# Mutating a nanobody against a MafI family immunity protein

The target is a MafI family immunity protein from Hyphomicrobiales: MEIFENSEQAVDKLRATLAGKIPEKAIQESQYYSDHDEYALSLELLLWGAHNCDFIMDDEQNSILKYLRDVIEIESHIDTEFHYYFKLFI

The starting nanobody, numbered sequentially along its chain: QVQLVESGGGLVQPGGSLRLSCVASGFTSDFYFDNWFRQAPGKEREFVAGVFRHGDSTYYADSVKGRFTVSRDDAKNTVYLQMNSLKPEDTGVYYCKRRTSSGAGGLWGQGTQVTVSS

The two are predicted to dock like this:
């Protein structure tokens, strides 16, 4: 079970689980925006990287995404192209 | 109100070059990630190239690496796609998608046709 204090911590964990598995450019750009307190943009770049290589999230990653859906207004901040990553959370 | 206008498409022989432009009008840009997609008849739209505002770094689909160059000019509020060594499989409608840092959706242009044929 994962317990997160905030969006930064959750995004940092998701990025760590994706490193080496999605395009490195996505990892780098995500890190840049996290370093500038832009966690919705940081998340979006991870989803973009995953999308571009048809990456399938595992149970740990889906748990992080469930938390992020609860704390980020995804309808307002995440590109609709990537909303399908959240649809498993009925 | 913001509009994206693509231009520069046309008919070209294999091995030729084209330069596509996507200009944004109607407001001050805060675009952080700009992309080109393409769609051939009967196929799904596919990613071609992107450029990030941070560091002007770029990312390309494998099928276009080494032949296409994406770039941006913030003073003109424009993103470019330089296409060299064109092949018939590059034929399609090319769409610009520009993503702002402050909204939920990307902005899409209406597309510009590129036809590579003898």
């Amino acid at each position: 079970m994962e317990i997160f204090e905030n969006s930064e911590q959750a995004v940092d964990k998701l990025r760590a689980t994706l490193a080496g598995k999605i395009p490195e450019k996505a990892i780098q750009e995500s890190q840049y925006y996290s370093d500038h307190d832009e966690y919705a943009l940081s998340l979006e770049l991870l989803l973009w990287g995953a999308h571009n290589c048809d990456f399938i999230m595992d149970d740990e990653q889906n748990s992080i995404l469930k938390y992020l859906r609860d704390v980020i207004e995804i309808e307002s901040h995440i590109d609709t192209e990537f909303h399908y990553y959240f649809k498993l959370f009925i | 109100q913001v509009q994206l206008v693509e231009s520069g498409g046309g008919l070209v022989q294999p091995g030729g070059s084209l330069r596509l432009s996507c200009v944004a009008s109607g407001f001050t840009s805060d675009f952080y990630f700009d992309n080109w997609f393409r769609q051939a008849p009967g196929k799904e739209r596919e990613f071609v190239a992107g450029v990030f505002r941070h560091g002007d770094s770029t990312y390309y689909a494998d099928s276009v690496k080494g032949r296409f160059t994406v770039s941006r000019d913030d003073a003109k509020n424009t993103v470019y796609l330089q296409m060299n060594s064109l092949k018939p499989e590059d034929t399609g409608v090319y769409y610009c998608k520009r993503r702002t840092s402050s909204g939920a959706g990307g902005l899409w242009g209406q597309g510009t046709q590129v036809t590579v044929s003898s």

All structures and binding effects here are computed predictions, and none has been measured.

Binder Gly103, in CDR3, only grazes target Ser76 and His77. If we make G103H, do we lose affinity? Yes, predicted affinity falls. The histidine finds no lasting partner. Elsewhere, binder Tyr32 loses its packing against target Leu45, and binder Arg99 trades its salt bridge to target Glu44 for one to Glu81. A bulky side chain here may unsettle the loop.

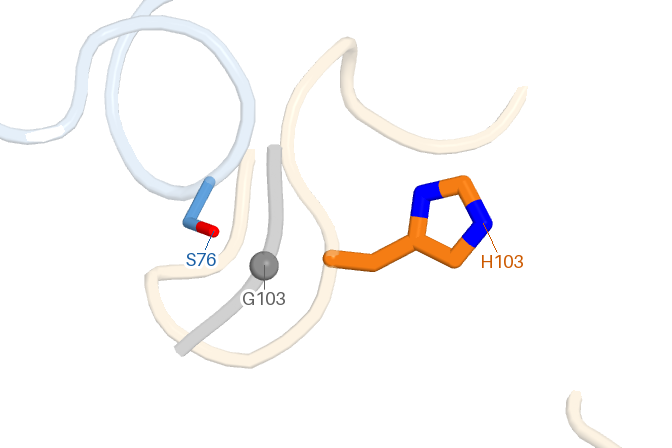
G103H near target Ser76, with the old side chain in gray, the new one in orange and the target in blue. Only one of the repeated predictions is pictured each time, with dashes for its possible hydrogen bonds; some don't hold up in repeat predictions, and the text doesn't count them.

Does G103S, a smaller replacement for that lightly touching glycine, improve affinity? No, predicted affinity drops below that of the starting design. Serine makes no steady contact either, and binder Tyr32 again leaves target Leu45. The loop may need glycine's backbone freedom, and Gly103 stays.

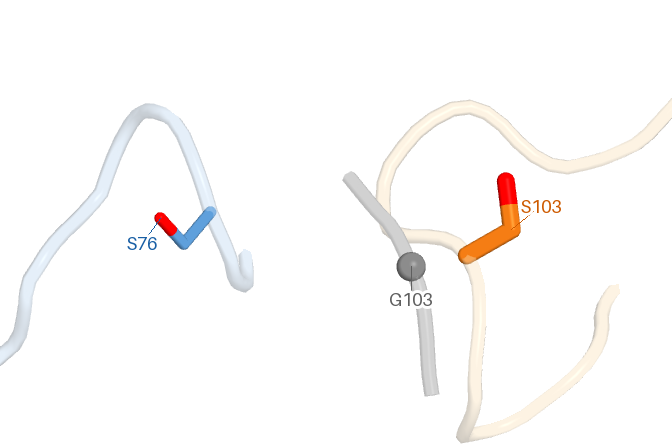
G103S beside target Ser76.

In CDR2, binder Tyr59 rests against target Pro23, Lys25 and Trp48. In CDR3, Arg99 forms salt bridges with target Glu44 and Asp79 and a hydrogen bond to the His77 backbone. How would Y59H with R99H change the interaction? It is predicted to weaken it greatly. The variant has no reliable modelled placement on the target, so neither mutation can be singled out.

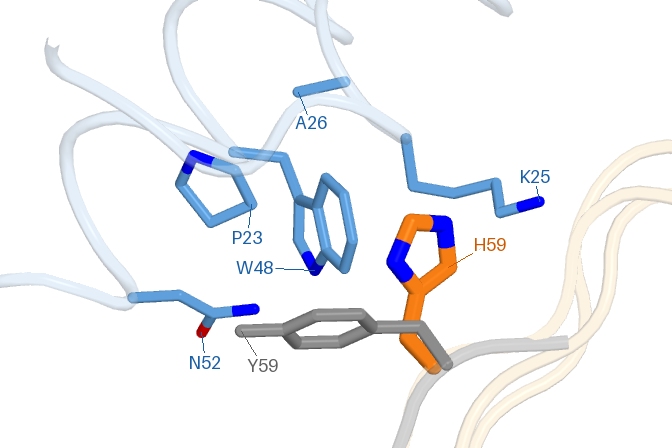
Y59H laid onto the earlier pose, with target Pro23, Lys25 and Trp48.

Binder His54, in CDR2, hydrogen bonds to target Glu29 and lies against both it and target Tyr32. Would H54E be preferred over the starting design? No, the starting design is expected to bind far better. No convincing complex emerges, plausibly because the new carboxylate repels that of Glu29.

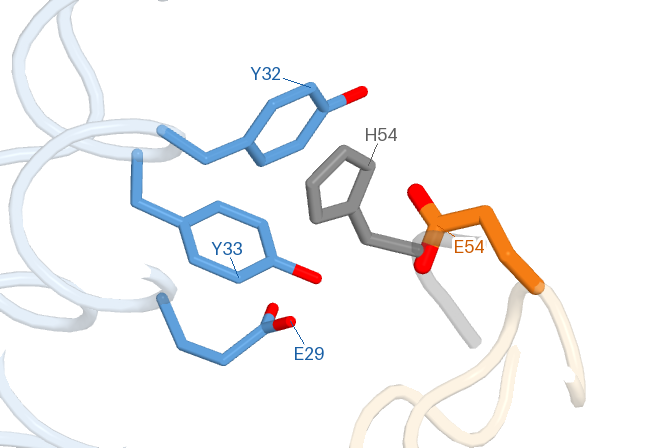
H54E laid onto the earlier pose, with target Glu29, Tyr32 and Tyr33.

Binder Ser57, in CDR2, also hydrogen bonds to target Glu29, while Ser101, in CDR3, touches target Leu41. With S57A and S101N together, does binding drop? Yes, in the prediction it drops. Ala57 lies against target Lys25, Asn101 stays on Leu41, and binder Arg99 loses its bonds to target Glu44 and His77. Removing the hydroxyl that bonded to Glu29 is a possible cause, though either mutation could be responsible.

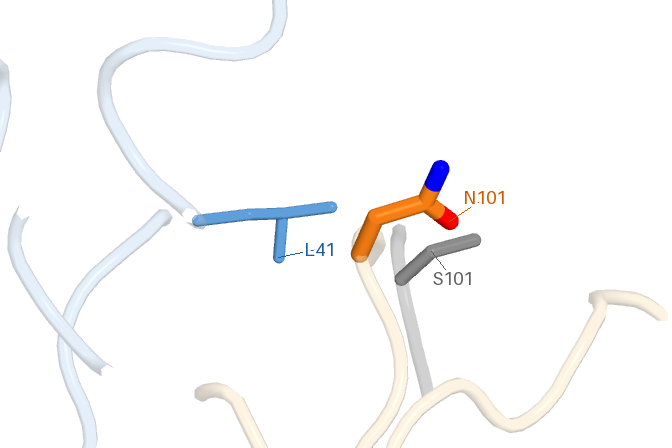
S101N beside target Leu41.

Binder Ala104, in CDR3, sits against target Ser76. What does A104E do to binding? Nothing notable: predicted binding holds steady. The glutamate has no consistent target contact and may simply face solvent, while binder Ser57 gains a hydrogen bond to target Lys25. The starting design remains the best so far.

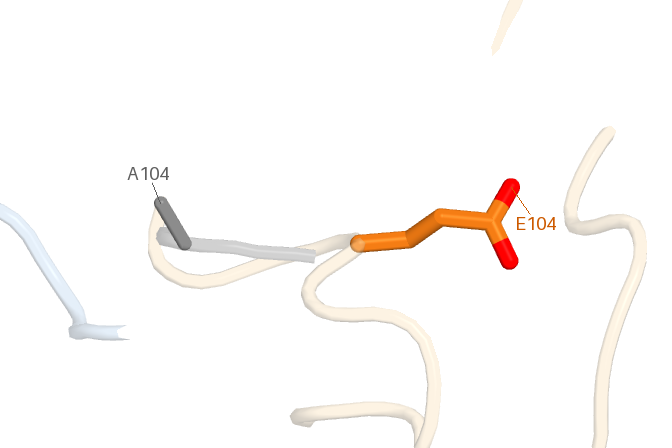
A104E, with the old binder laid onto the new pose and no target residue close enough to draw.

Binder Tyr59 covers target Pro23, Lys25 and Trp48, and Gly106, in CDR3, just brushes target Asp79. If we make Y59L and G106D, do we lose affinity? Yes, predicted affinity falls sharply, and the binder's position becomes uncertain. Losing the aromatic ring could hurt, as could putting an acid beside Asp79, but this variant cannot separate the two.

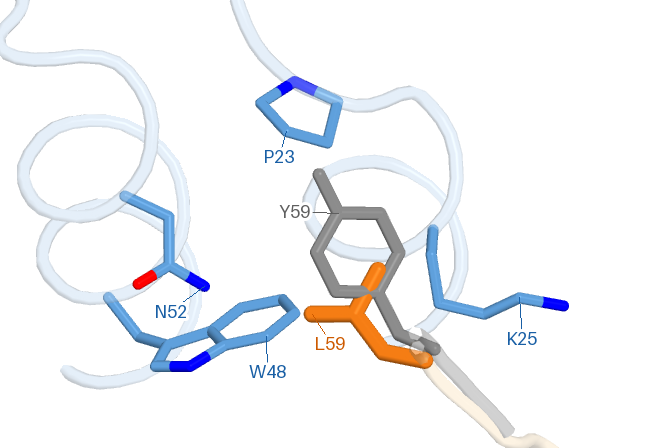
Y59L laid onto the earlier pose, with target Pro23, Lys25, Trp48 and Asn52.

Does Y59H alone, at that same patch around target Trp48, improve affinity? No, predicted affinity drops steeply, again without a dependable complex. This mutation is therefore damaging even with binder Arg99 intact. Histidine's smaller, more polar ring probably covers the patch less well than tyrosine's.

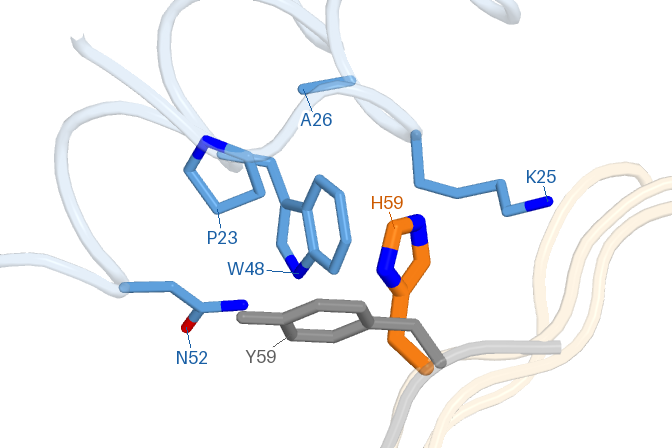
Y59H laid onto the earlier pose, among target Pro23, Lys25, Ala26, Trp48 and Asn52.

How would Y59R, which replaces the same tyrosine with a long, charged side chain, change the interaction? It would weaken it severely, according to the model, which settles on no clear binding geometry. Arginine likely makes a poor substitute for the ring, and it may bring positive charge too near target Lys25.

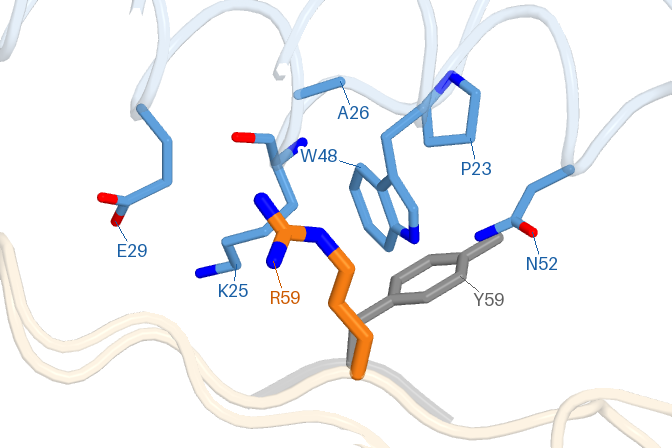
Y59R laid onto the earlier pose, with target Pro23, Lys25, Glu29 and Trp48.

Binder His54 contacts target Glu29 and Tyr32 through a compact, polar ring. Would H54W be preferred over the best design so far? No, the histidine version is predicted to bind far better. There are no trustworthy contacts to inspect, but tryptophan may be too large for this spot.

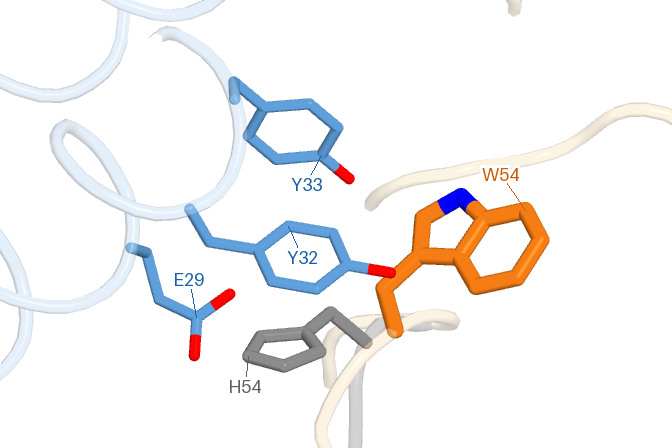
H54W with target Glu29, Tyr32 and Tyr33.

Binder Phe52, in CDR2, nestles among target Lys25, Glu29, Leu45 and Trp48. Take the F52L variant: does binding drop? Yes, computed binding drops a long way, leaving no well-defined complex. Leucine is also hydrophobic, so the site seems to need the breadth and flat shape of the ring.

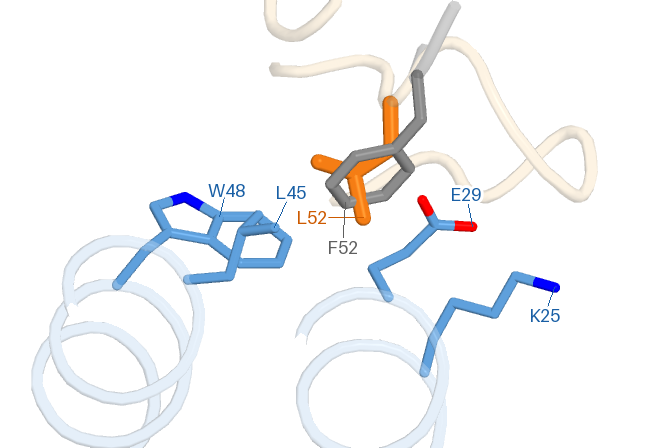
F52L with target Lys25, Glu29, Leu45 and Trp48.

Binder Ser101 touches only target Leu41. What does S101K do to binding? It strengthens predicted binding. Lys101 keeps the Leu41 contact and adds a salt bridge to target Glu38, while binder Gly103 gains a backbone hydrogen bond with target Ser76. Lysine probably suits the site because its hydrocarbon stem can lie against the leucine while its charged tip reaches the acid. This is now the best design so far, and S101K is carried forward.

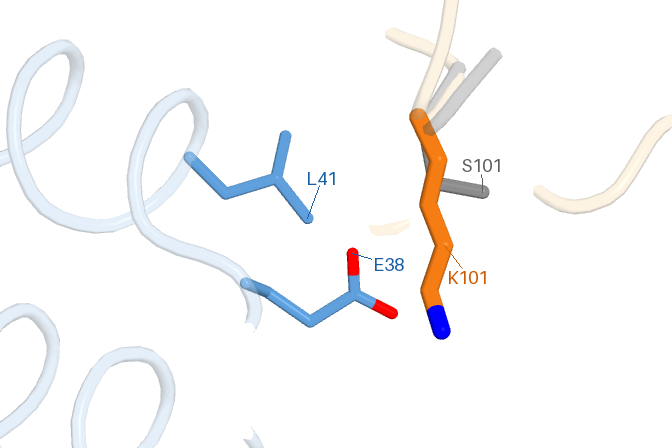
S101K with target Glu38 and Leu41.

In this new background, binder His54 still engages target Glu29 and Tyr32. If we make H54K, do we lose affinity? No, predicted affinity is kept. Lys54 has no stable target contact, but neighbouring binder Arg53 now forms a salt bridge with Glu29 and leans on target Tyr32, and binder Ser57 bonds to target Lys25. Arg53 appears to cover for the missing histidine. With no clear gain, His54 stays.

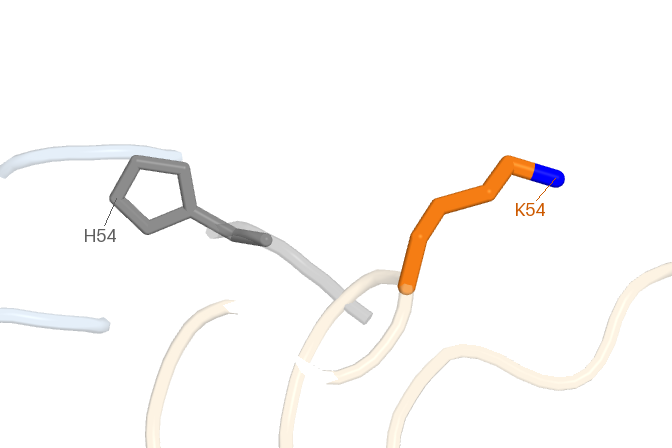
H54K, with the old binder laid onto the new pose and no target residue close enough to draw.

Binder Ala104 now shares a backbone hydrogen bond with target Thr80. Does A104S improve affinity? No, predicted affinity is steady. Serine keeps that bond and adds one to the backbone of target Glu75. The new bond may only repay the cost of taking the hydroxyl out of water, and alanine is retained.

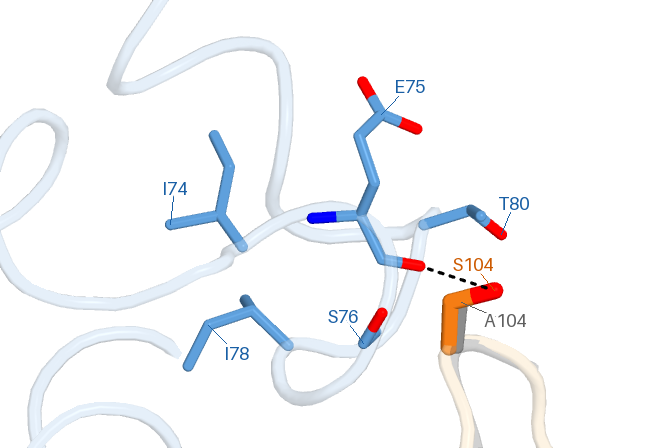
A104S with target Glu75, Ser76 and Thr80.

Binder Phe33, in CDR1, lies against target Trp48, which binder Tyr59 also touches along with target Pro23 and Lys25. How would F33Y with Y59M change the interaction? It is predicted to weaken it considerably. The binder's new Tyr33 contacts target Leu45 and Trp48 and hydrogen bonds to Glu44, while binder Tyr32 loses its hold on Glu44 and Leu45. Met59 touches target Pro23, Trp48 and Asn52, but not Lys25. Competition between the adjacent tyrosines could contribute, as could losing the ring at position 59.

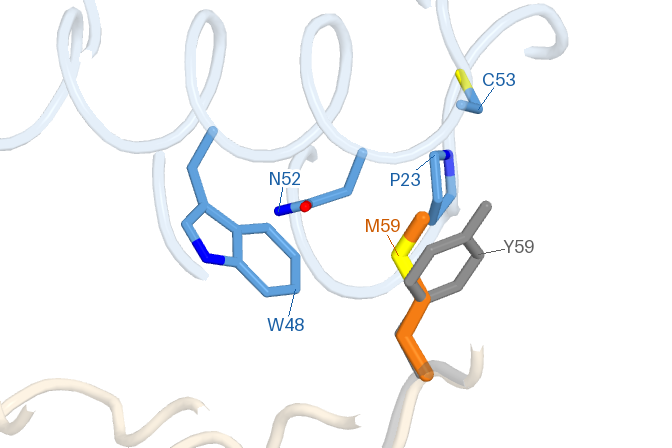
Y59M with target Pro23, Trp48 and Asn52, the old binder laid onto the new pose.

Binder Thr100, in CDR3, has no regular target contact, whereas Phe33 meets target Trp48. Would a variant with F33M and T100L be preferred over the best design so far? Yes, it is predicted to bind better. Met33 stays on Trp48, and Leu100 just reaches target Glu44, against which binder Tyr32 now packs. Binder Arg99 gives up its bonds to target Glu44 and His77 for a salt bridge to Glu81, and binder Ser57 loses its bond to target Glu29. This mix of gains and losses does not clearly explain the result or credit either mutation. Both are carried forward.

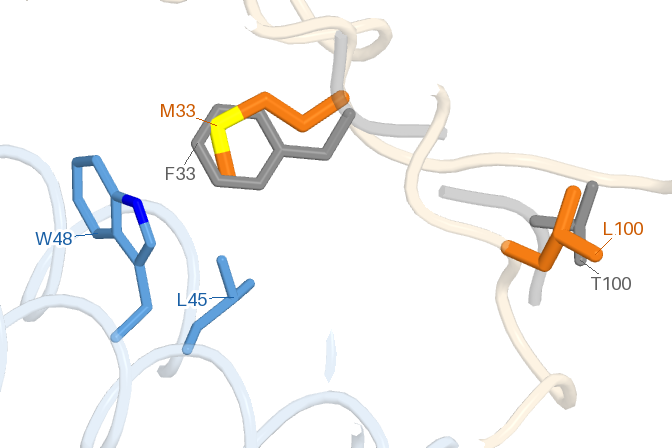
F33M and T100L with target Leu45 and Trp48.

Binder Gly55, in CDR2, makes no sustained contact with the target. What does G55N do to binding? It strengthens modelled binding. Asn55 lightly touches target Lys25 and Glu29, and binder Tyr59 picks up packing against Lys25. A neutral amide is compatible with both charges, but with such faint contact the benefit may come from how the loop sits. G55N joins the best design so far.

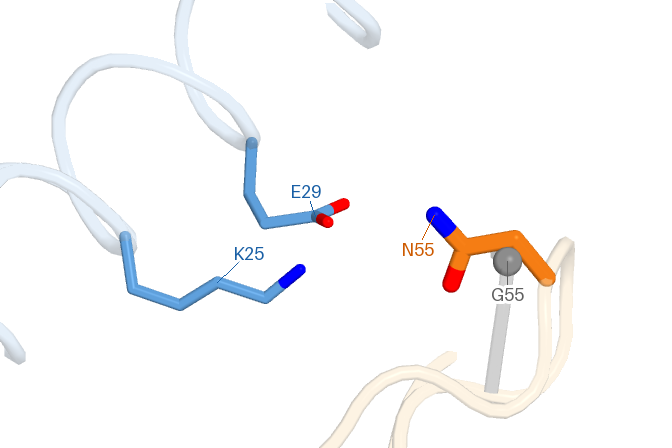
G55N with target Lys25 and Glu29.

Binder Met33 rests on target Trp48, while His54 bonds to target Glu29 and packs against it and target Tyr32. Consider M33F with H54S: does binding drop? Yes, predicted binding drops heavily. Phe33 still meets Trp48, and Ser54 keeps the hydrogen bond and the tyrosine contact, losing only the packing against Glu29. That small difference hardly explains so large a fall, and the two mutations' effects cannot be separated. Neither is kept.

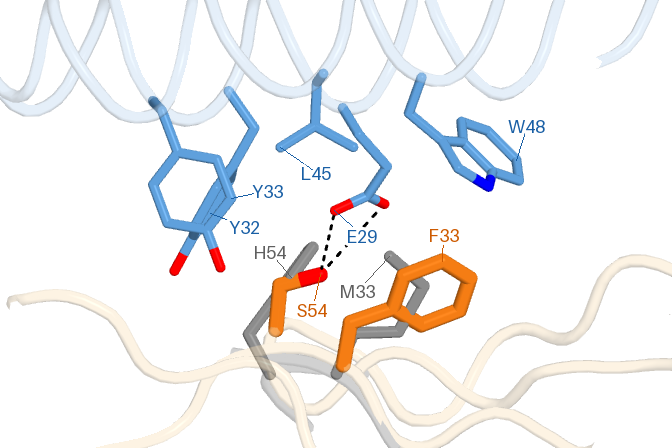
H54S and M33F with target Glu29, Tyr32, Leu45 and Trp48.

The best design overall carries F33M, G55N, T100L and S101K. It has a confidently modelled interface and is predicted to bind far better than the start.

Its sequence is: QVQLVESGGGLVQPGGSLRLSCVASGFTSDFYMDNWFRQAPGKEREFVAGVFRHNDSTYYADSVKGRFTVSRDDAKNTVYLQMNSLKPEDTGVYYCKRRLKSGAGGLWGQGTQVTVSS

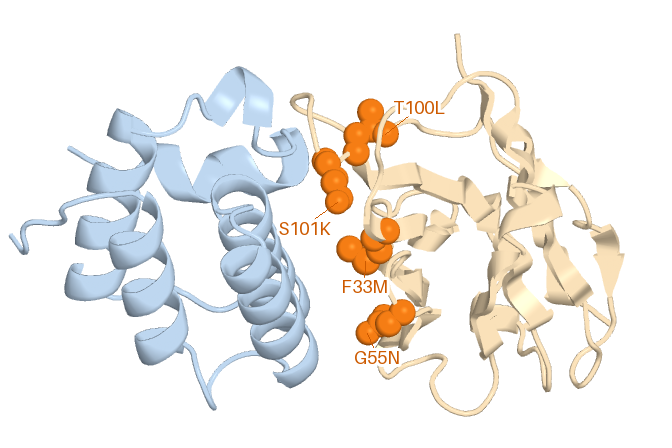
The final complex, with the target in pale blue, the binder in pale orange and the side chains that differ from the start as orange spheres.

The predictions favor a binder that covers the target's helical face around Trp48 with aromatic and hydrophobic side chains. Binder Phe52 and Tyr59 are central, and every variant replacing either fares far worse. Met33 and framework Phe47 join them on Trp48, while binder Tyr32 lies on target Leu41 and Leu45 and hydrogen bonds to Glu44. Met33 is favored together with Leu100, though neither was tested alone.

Around that patch, the predictions favor positive charges and hydrogen bond donors facing the target's acids. Binder Lys97 and Arg99 pair with target Asp79 and Glu81, and Lys101 pairs with target Glu38. Binder His54 and Ser57 both bond to target Glu29 in the final model, with Asn55 close by. Binder position 104 bonds through its backbone and tolerates serine or glutamate without benefit.

On the binder, the predictions argue against giving up the rings of Phe52 or Tyr59, placing an acid or a bulky tryptophan at position 54, and adding a side chain at Gly103.